Side-chain swaps in a minibinder against a Chloroflexota HAD hydrolase family protein

The target was a HAD hydrolase family protein from Chloroflexota, or possibly one domain of it: MAVLSFEIREKLKRIRLLALDSDGVLTDGGVYIADDSREFRRFDIKDGLGLKQVMQAGIQIAIISSALCEIVRVRAEALGIKHVYLDTQDKLACLKRICKQLSINLGEVAYMGDDLPDLPVLMAVGLACAPYDAVDAVKSVAAIVTMRAGGHGAVREVCDEFIKIL

The starting design was an 81-residue minibinder: GLNRQEALILFRTFLQVKEEFKEDIEEFEEEIKELIEELEELTEEEKEKVEEEIEDKIERIENAFKNLERAKEKLIKALKQ

Predicted starting complex, target first:
């Protein structure tokens, strides 16, 4: 991770929720499809440890995915992540409901997304994050663009920054 | 920098976000109006509880304006690149 500015480090200190897209963030965006229409995704185990450390430090984690793919829920359960929303087309509305449930405001949310459907959330949150391989429009509104790609440690990179400031 | 189509997507996204926060503000304003109308029929203890709810909703309105300001700043920064 490049050295973060003082302004960005101050934003990290205010964060109470790290919300994540799944495909292209927790994964590299690849989907393996079997003959019986089952879908498989690959997750990076380094992200898993990072997310566990962040949760142990008291930051909530949510996953918001446009895909209806239960393997994302299986991965979340293995990590102890309780806030999982699949088949979500209006991600900002979803995030507002999560914030209401947790009694936080959008200024206390960090969100990592990689593609155009993530833009409303990225514009609205206190700390917008994008992996190295996100589309240019997404990177243009992100405060943090990771040096690692989605599904290859991008999430871990942000998690480590949270741990450094705690 | 961004090409023309990406810039237009960002601007349209900003307008969408702006409308959503405007709707949030209007909802909180209506809820506050309803709570103010309730005050007429309450004991002093009950009034304090409702007044706390009103203060919370005013804070939520303030947060919506802060969210909109951040969205505007992100748009402007992105368009300048």
């Amino acid at each position: 991770m490049a050295v973060l500015s003082f302004e960005i480090r101050e934003k990290l200190k205010r964060i109470r929720l790290l919300a994540l897209d799944s495909d292209g963030v927790l994964t590299d965006g690849g989907v393996y499809i079997a003959d019986d229409s089952r879908e498989f995704r690959r997750f990076d185990i380094k992200d898993g440890l990072g997310l566990k450390q962040v949760m142990q430090a008291g930051i909530q984690i949510a996953i918001i995915s446009s895909a209806l793919c239960e393997i994302v829920r299986v991965r979340a359960e293995a990590l102890g992540i309780k806030h999982v929303y699949l088949d979500t087309q209006d991600k900002l509305a979803c995030l507002k409901r999560i914030c209401k449930q947790l009694s936080i405001n959008l200024g206390e949310v960090a969100y990592m997304g990689d593609d155009l459907p993530d833009l409303p959330v990225l514009m609205a949150v206190g700390l917008a994050c994008a992996p190295y391989d996100a589309v240019d429009a997404v990177k243009s509104v992100a405060a943090i663009v990771t040096m690692r790609a989605g599904g290859h440690g991008a999430v871990r990179e942000v998690c480590d920054e949270f741990i450094k400031i705690l | 920098g961004l090409n023309r189509q990406e810039a237009l997507i960002l601007f349209r996204t900003f307008l969408q976000v702006k409308e959503e926060f405007k709707e949030d503000i209007e909802e909180f304003e209506e809820e506050i109006k309803e709570l103010i109308e309730e005050l007429e029929e309450l004991t002093e203890e009950e009034k304090e509880k409702v007044e706390e709810e009103i203060e919370d909703k005013i804070e939520r309105i303030e947060n919506a304006f802060k969210n909109l300001e951040r969205a505007k700043e992100k748009l402007i920064k992105a368009l300048k690149q």

The site centred on a largely hydrophobic patch formed by target L116, L119, P120, M123 and V141. It was bordered by K96, the loop around L106, the accessible backbone from L122 to G126, and a helix bearing D136 and S140. Both binder helices lay against this surface.

All structures and effects on binding described here were inferred by computation, and none was measured. Each variant carried several swaps in the binder and was compared with the baseline, the best design up to that point. Residues numbered above 81 always belong to the target.

1. The first variant combined E6D, E20G, E37V and R60M. Binder E6 lay near target D136, and E20 formed a salt bridge with target K96 close to the like-charged D90; the others had no stable contacts. Computed binding went up, and this variant became the baseline. D6 remained near D136 but also met A137, while G20 only grazed K96. Relief of repulsion from D90 may have helped, although no swap was tested alone.

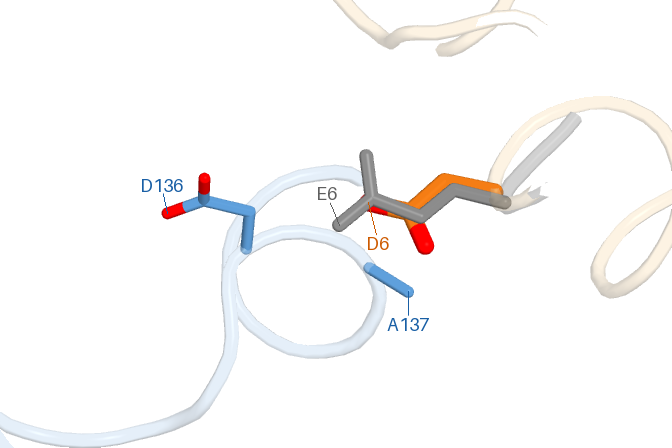
E6D near target D136 and A137, with the old side chain in gray, the new one in orange and target residues in blue. In every panel, a dashed line is a polar contact in that particular model; the text goes by what most predictions agree on, which may be fewer bonds.

2. Of the residues changed by E23Q, E40A, T43S and N63Q, only N63 had reached the target, brushing N105. Computed binding stayed about level, and the baseline was kept. The longer Q63 rested against N105, and binder R70 gained contact with target V125, apparently to little effect.

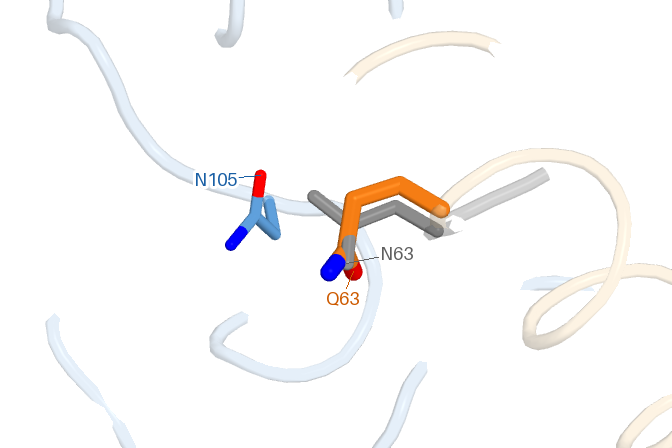
N63Q beside target N105.

3. D6E and V37E restored two starting residues, alongside E23Q and E27D. Only D6 had touched the target, at A137 near D136. The modelled interface was essentially unchanged in quality, so the baseline stood. E6 lost the A137 contact, which suggested that it mattered little.

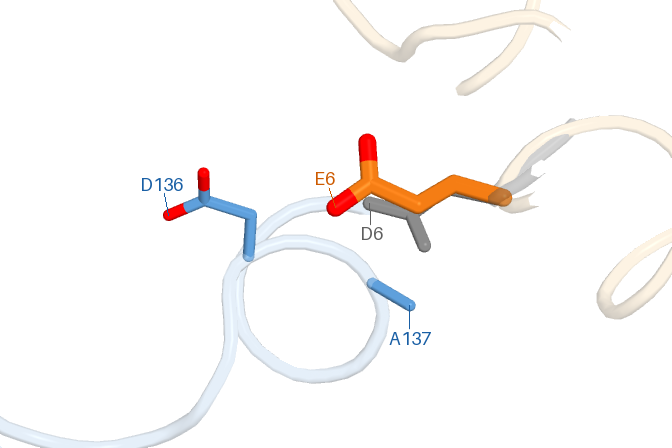
D6E with target D136 and A137.

4. V17E, F21Y, K74E and L75Q were made together. V17 had contacted target P120, F21 had met K96, L106 and A124, and both K74 and L75 had lain against M123. K74 had also hydrogen-bonded to the backbone of L122, M123 and V125. The set was predicted to diminish binding greatly and was discarded. The binder could not be placed reliably, leaving its new contacts unknown. Glutamate cannot replace lysine as a donor to backbone carbonyls, and polar groups probably suited the hydrophobic patch poorly.

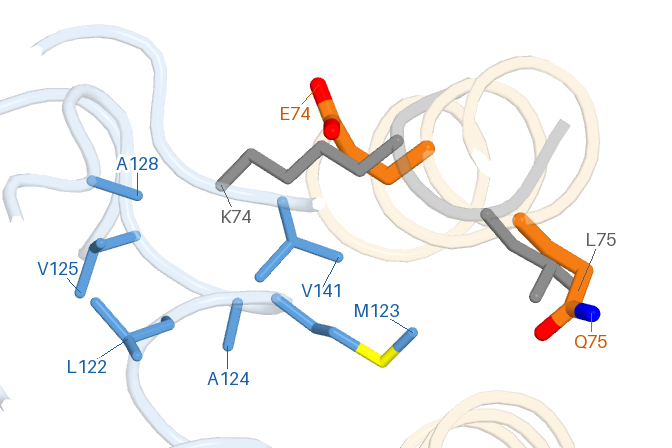
K74E and L75Q overlaid on the baseline pose, near target L122 to V125.

5. The next swaps were L2V, L10V, Q16L and N67Q. On the target, L2 had touched S140, L10 both L119 and V141, and N67 L106, while Q16 had skimmed P120. Computed binding went down, and none was retained. V2 and Q67 kept their partners, L16 had none, and V10 exchanged L119 for M123 and A137. Binder K77 gained a backbone hydrogen bond to A142, but R70 lost its bond to A124 and its contact with G126. Altered packing around the shorter valine may have contributed.

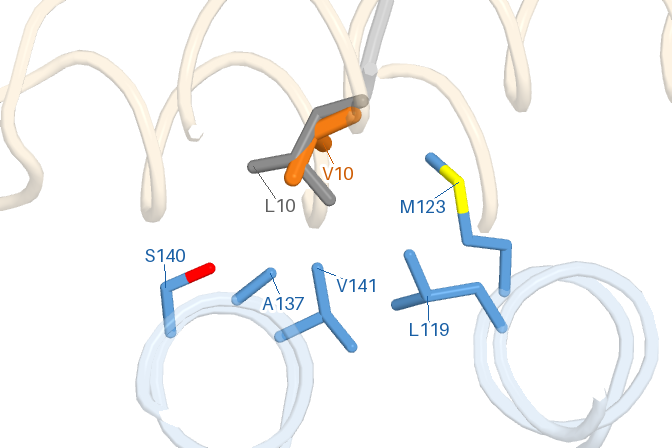
L10V among target L119, M123, A137 and V141.

6. L2Y, F21E, K74I and Q81L replaced two residues near target S140 (L2 and Q81), the ring against K96, L106 and A124, and the backbone-bonding lysine. The modelled interface deteriorated, and the baseline remained. E21 formed a salt bridge with K96 and I74 touched M123 and V141, while Y2 and L81 made no lasting contact. Binder F14 and A71 also left M123. The new interactions probably could not repay the lost aromatic packing and hydrogen bonds.

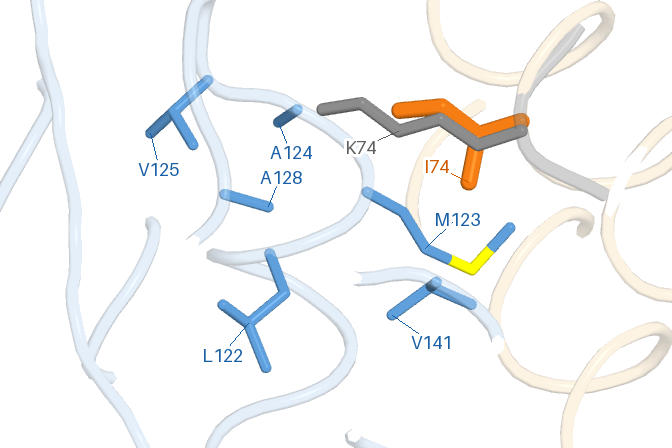
K74I with target L122, M123, V125 and V141.

7. I36R, N63Q, L68I and E73R altered three residues without steady target contacts, together with N63 at the edge of target N105. The combination was predicted to boost binding and became the baseline. Q63 settled against N105, binder V17 reached target L92, and R70 met V125. Because variant 2 had gained the same N105 and V125 contacts without benefit, an indirect effect of the other swaps was plausible, though they still lacked target partners.

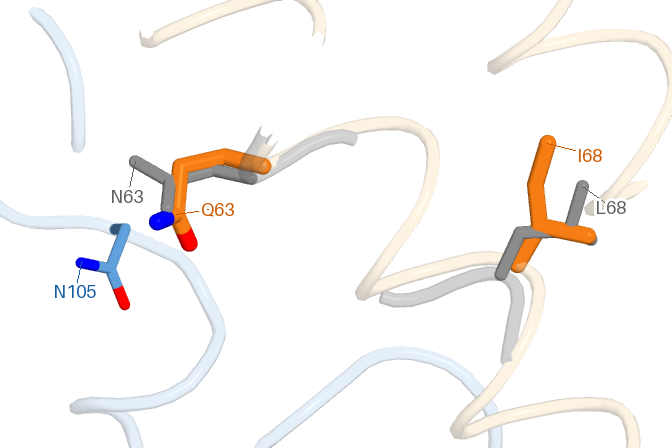
N63Q and L68I, shown with target N105.

8. In D6V, T13V, K74F and A78L, every replacement was hydrophobic. D6 had touched target A137, T13 the central patch, K74 the backbone around M123, and A78 S140. Computed binding fell sharply, and the swaps were dropped. V6 and V13 preserved their packing, whereas F74 and L78 both rested on V141. Binder I9, R70 and A71 lost contact with L116, V125 and M123, respectively. Loss of the lysine's hydrogen bonds was a likely cause, perhaps compounded by crowding.

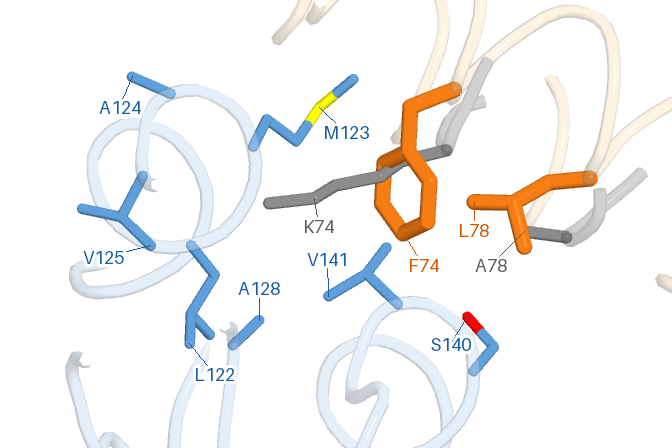
K74F and A78L near target M123, S140 and V141.

9. L10E, F14I, G20A and K74L followed. L10 had lain against target L119 and V141, F14 against M123 and G20 marginally against K96, while K74 had supplied its backbone bonds. The modelled interface deteriorated severely, and the baseline was kept. No dependable pose emerged, but a charge facing hydrophobic residues and the loss of a hydrogen-bond donor were both plausible penalties.

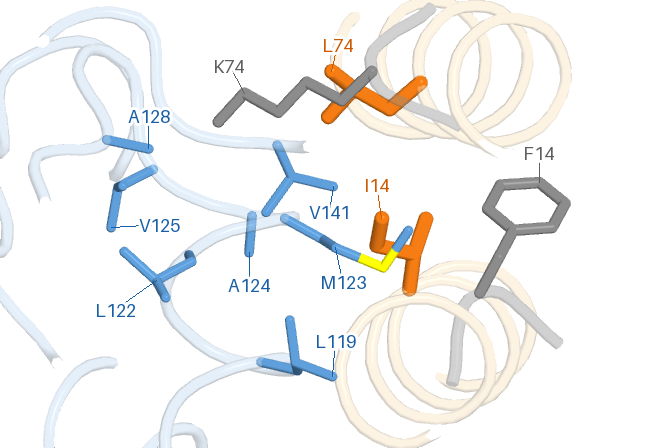
K74L and F14I overlaid on the baseline pose, with target L119, L122, M123 and V125.

10. This variant carried D6S, F14V, R70K and A71Q. D6 had met target A137, F14 and A71 had flanked M123, and R70 had bonded to the backbone of A124 and V125. The swaps were predicted to diminish binding markedly and were not adopted. S6 lost contact, V14 still touched M123, and K70 kept only the V125 bond. Q71 bonded to the M123 backbone while binder K74 lost its bonds to L122 and M123, suggesting that the larger residue at 71 competed with the lysine.

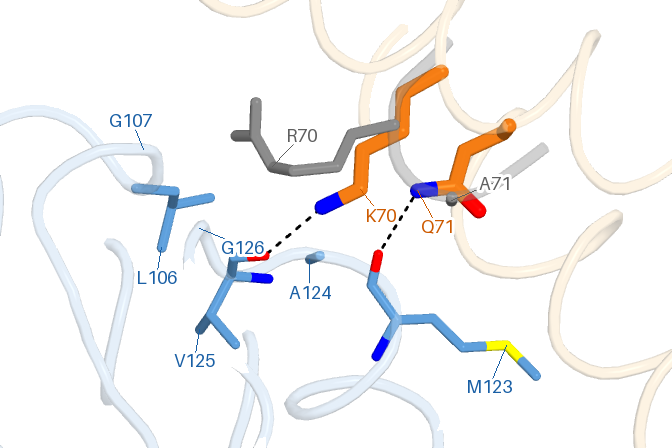
R70K and A71Q beside target L106 and M123 to G126.

11. E19K, E29K, L42A and T43S involved no residue in steady contact with the target. Computed binding hardly moved, leaving the baseline in place. The replacements also stayed clear of the target, which probably explained why even charge reversals were tolerated.

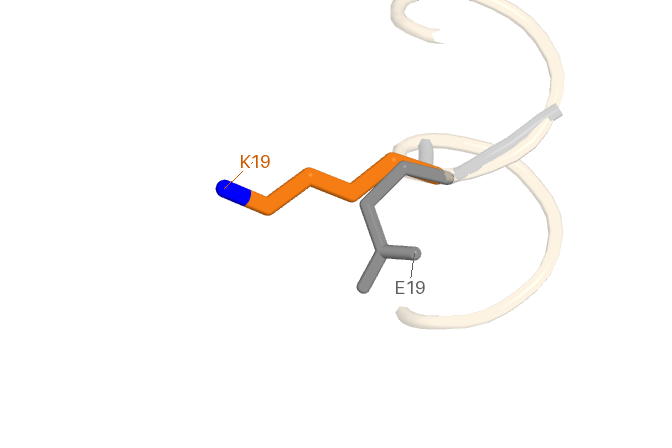
E19K, with no target residue near enough to be drawn.

12. D6E, E26K, Q63N and K74R changed the residues touching target A137 (D6), N105 (Q63) and the backbone around M123 (K74); E26 had no partner. The modelled interface was about as good as before, and the baseline was retained. E6 lost A137, N63 still met N105, and K26 remained free. R74 preserved the lysine's backbone bonds and added G126, although it approached the like-charged target K11. Arginine thus appeared able to serve as the donor here.

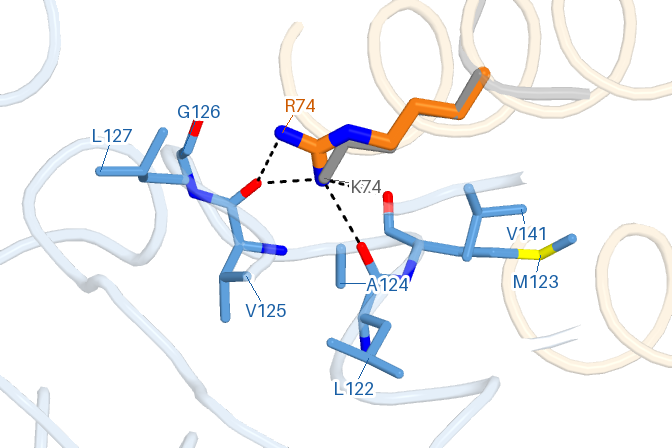
K74R with target L122, M123, V125 and G126.

13. L2P, D6Y, F14Q and A78K were introduced where L2 and A78 had touched target S140, D6 had touched A137, and F14 had touched M123. Computed binding went down steeply, and the variant was set aside. Y6 hydrogen-bonded to D136, and Q14 and K78 kept their partners, but P2 disengaged. Binder R70 and K74 lost their bonds to V125 and M123, respectively. A polar amide replacing the ring beside M123 may have unsettled this region.

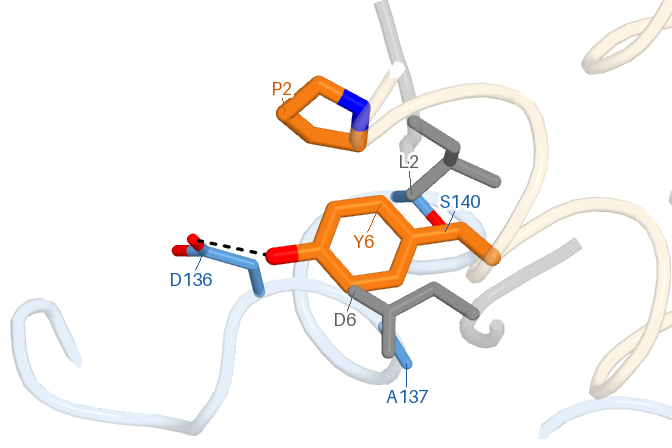
D6Y and L2P near target D136, A137 and S140.

14. L2W, F14W, F21L and N67F redistributed the aromatic side chains. L2 had contacted target S140, F14 M123, and N67 L106, while F21 had spanned K96, L106 and A124. The modelled interface deteriorated greatly, so nothing was carried forward. W2 and F67 spread over more of the site's edges, but W14 and L21 scarcely reached the target, and binder D6 and L10 lost A137 and V141, respectively. Peripheral gains apparently could not replace the fit of the two phenylalanines.

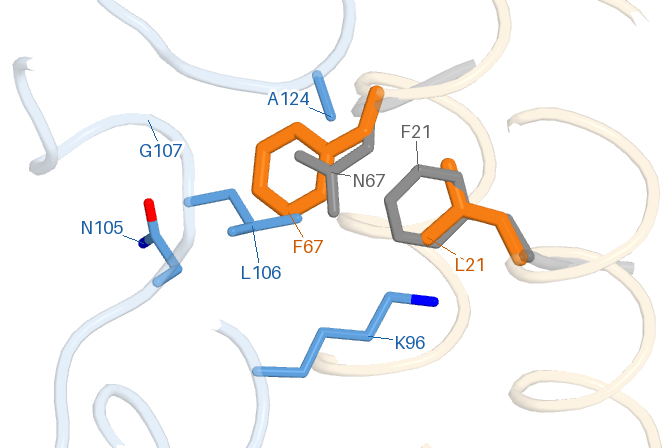
N67F and F21L with target K96, N105, L106, G107 and A124.

15. Before the swaps V17M, D24S, A71G and L75I, V17 had touched target L92 and P120, D24 had formed a salt bridge with K96, and A71 and L75 had met M123. This set was predicted to diminish binding and was rejected. M17 moved to M123 and A124, S24 lost contact, G71 made a backbone-to-backbone hydrogen bond with M123, and I75 stayed against it. The missing salt bridge may have mattered, as may the separation of binder F14 from M123 and the loss of R70's bond to V125.

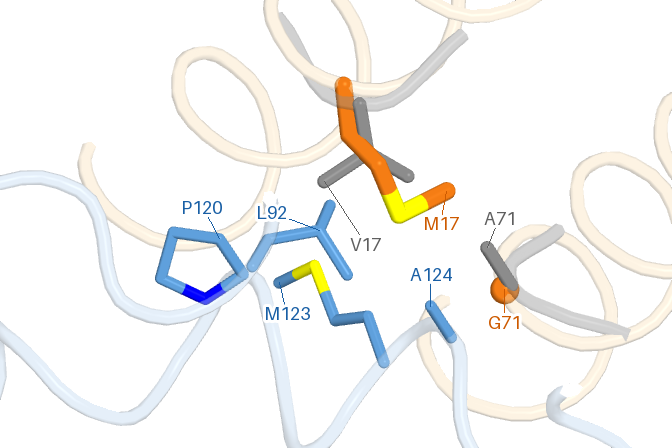
V17M and A71G among target L92, P120, M123 and A124.

16. L10F, R70H, A71N and Q81K were tested together. L10 had contacted target L119 and V141, R70 the stretch from A124 to G126, A71 M123, and Q81, faintly, S140. Computed binding dropped far below that of the baseline, which was kept. The binder shifted: F10 traded L119 for M123, N71 bonded to the M123 backbone, H70 merely brushed target K11, and K81 had no partner. Histidine was probably too short to reproduce the arginine's bonds, and added bulk at 10 and 71 may have displaced the helices.

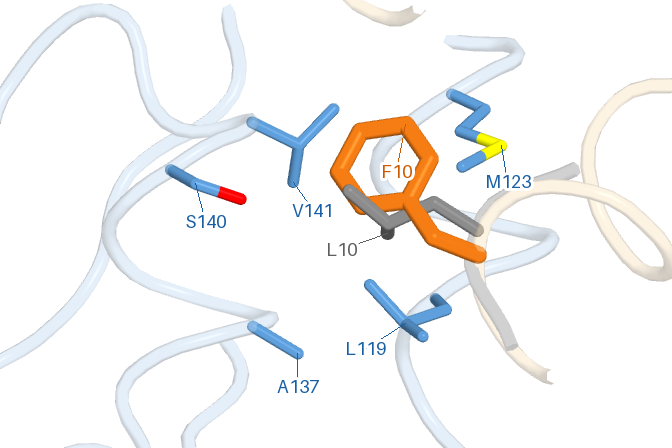
L10F with target L119, M123 and V141.

The best design overall was variant 7, which carried E6D, E20G, I36R, E37V, R60M, N63Q, L68I and E73R and had a confidently modelled interface, with better predicted binding than the start: GLNRQDALILFRTFLQVKEGFKEDIEEFEEEIKELRVELEELTEEEKEKVEEEIEDKIEMIEQAFKNIERAKRKLIKALKQ

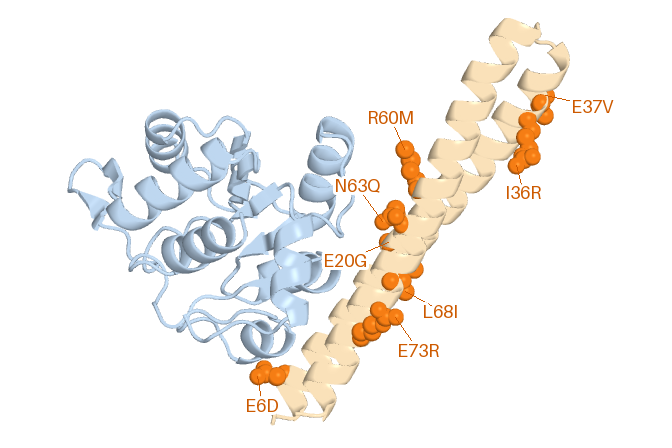
The final complex, with the target in pale blue, the binder in pale orange and side chains that differ from the start as orange spheres.

Overall, the predictions favored preserving the central contacts, since both gains came from grouped swaps at or beyond the rim of the interface. On the binder's first helix, they favored I9, L10, T13, F14 and V17 as closely fitting, mostly nonpolar partners for the hydrophobic patch, with the F21 ring against target K96, L106 and A124, and an acidic D24 paired with K96. On the second, they favored a small A71 and a hydrophobic L75 beside target M123, and long, positively charged donors to the backbone from L122 to G126: arginine at 70, and lysine or arginine at 74.

Aspartate or glutamate at 6 and asparagine or glutamine at 63 appeared interchangeable. Although the swaps were never isolated, the predictions argued against acidic or hydrophobic residues at 74, larger residues at 71, replacement of either interface phenylalanine, and new charge in the hydrophobic patch.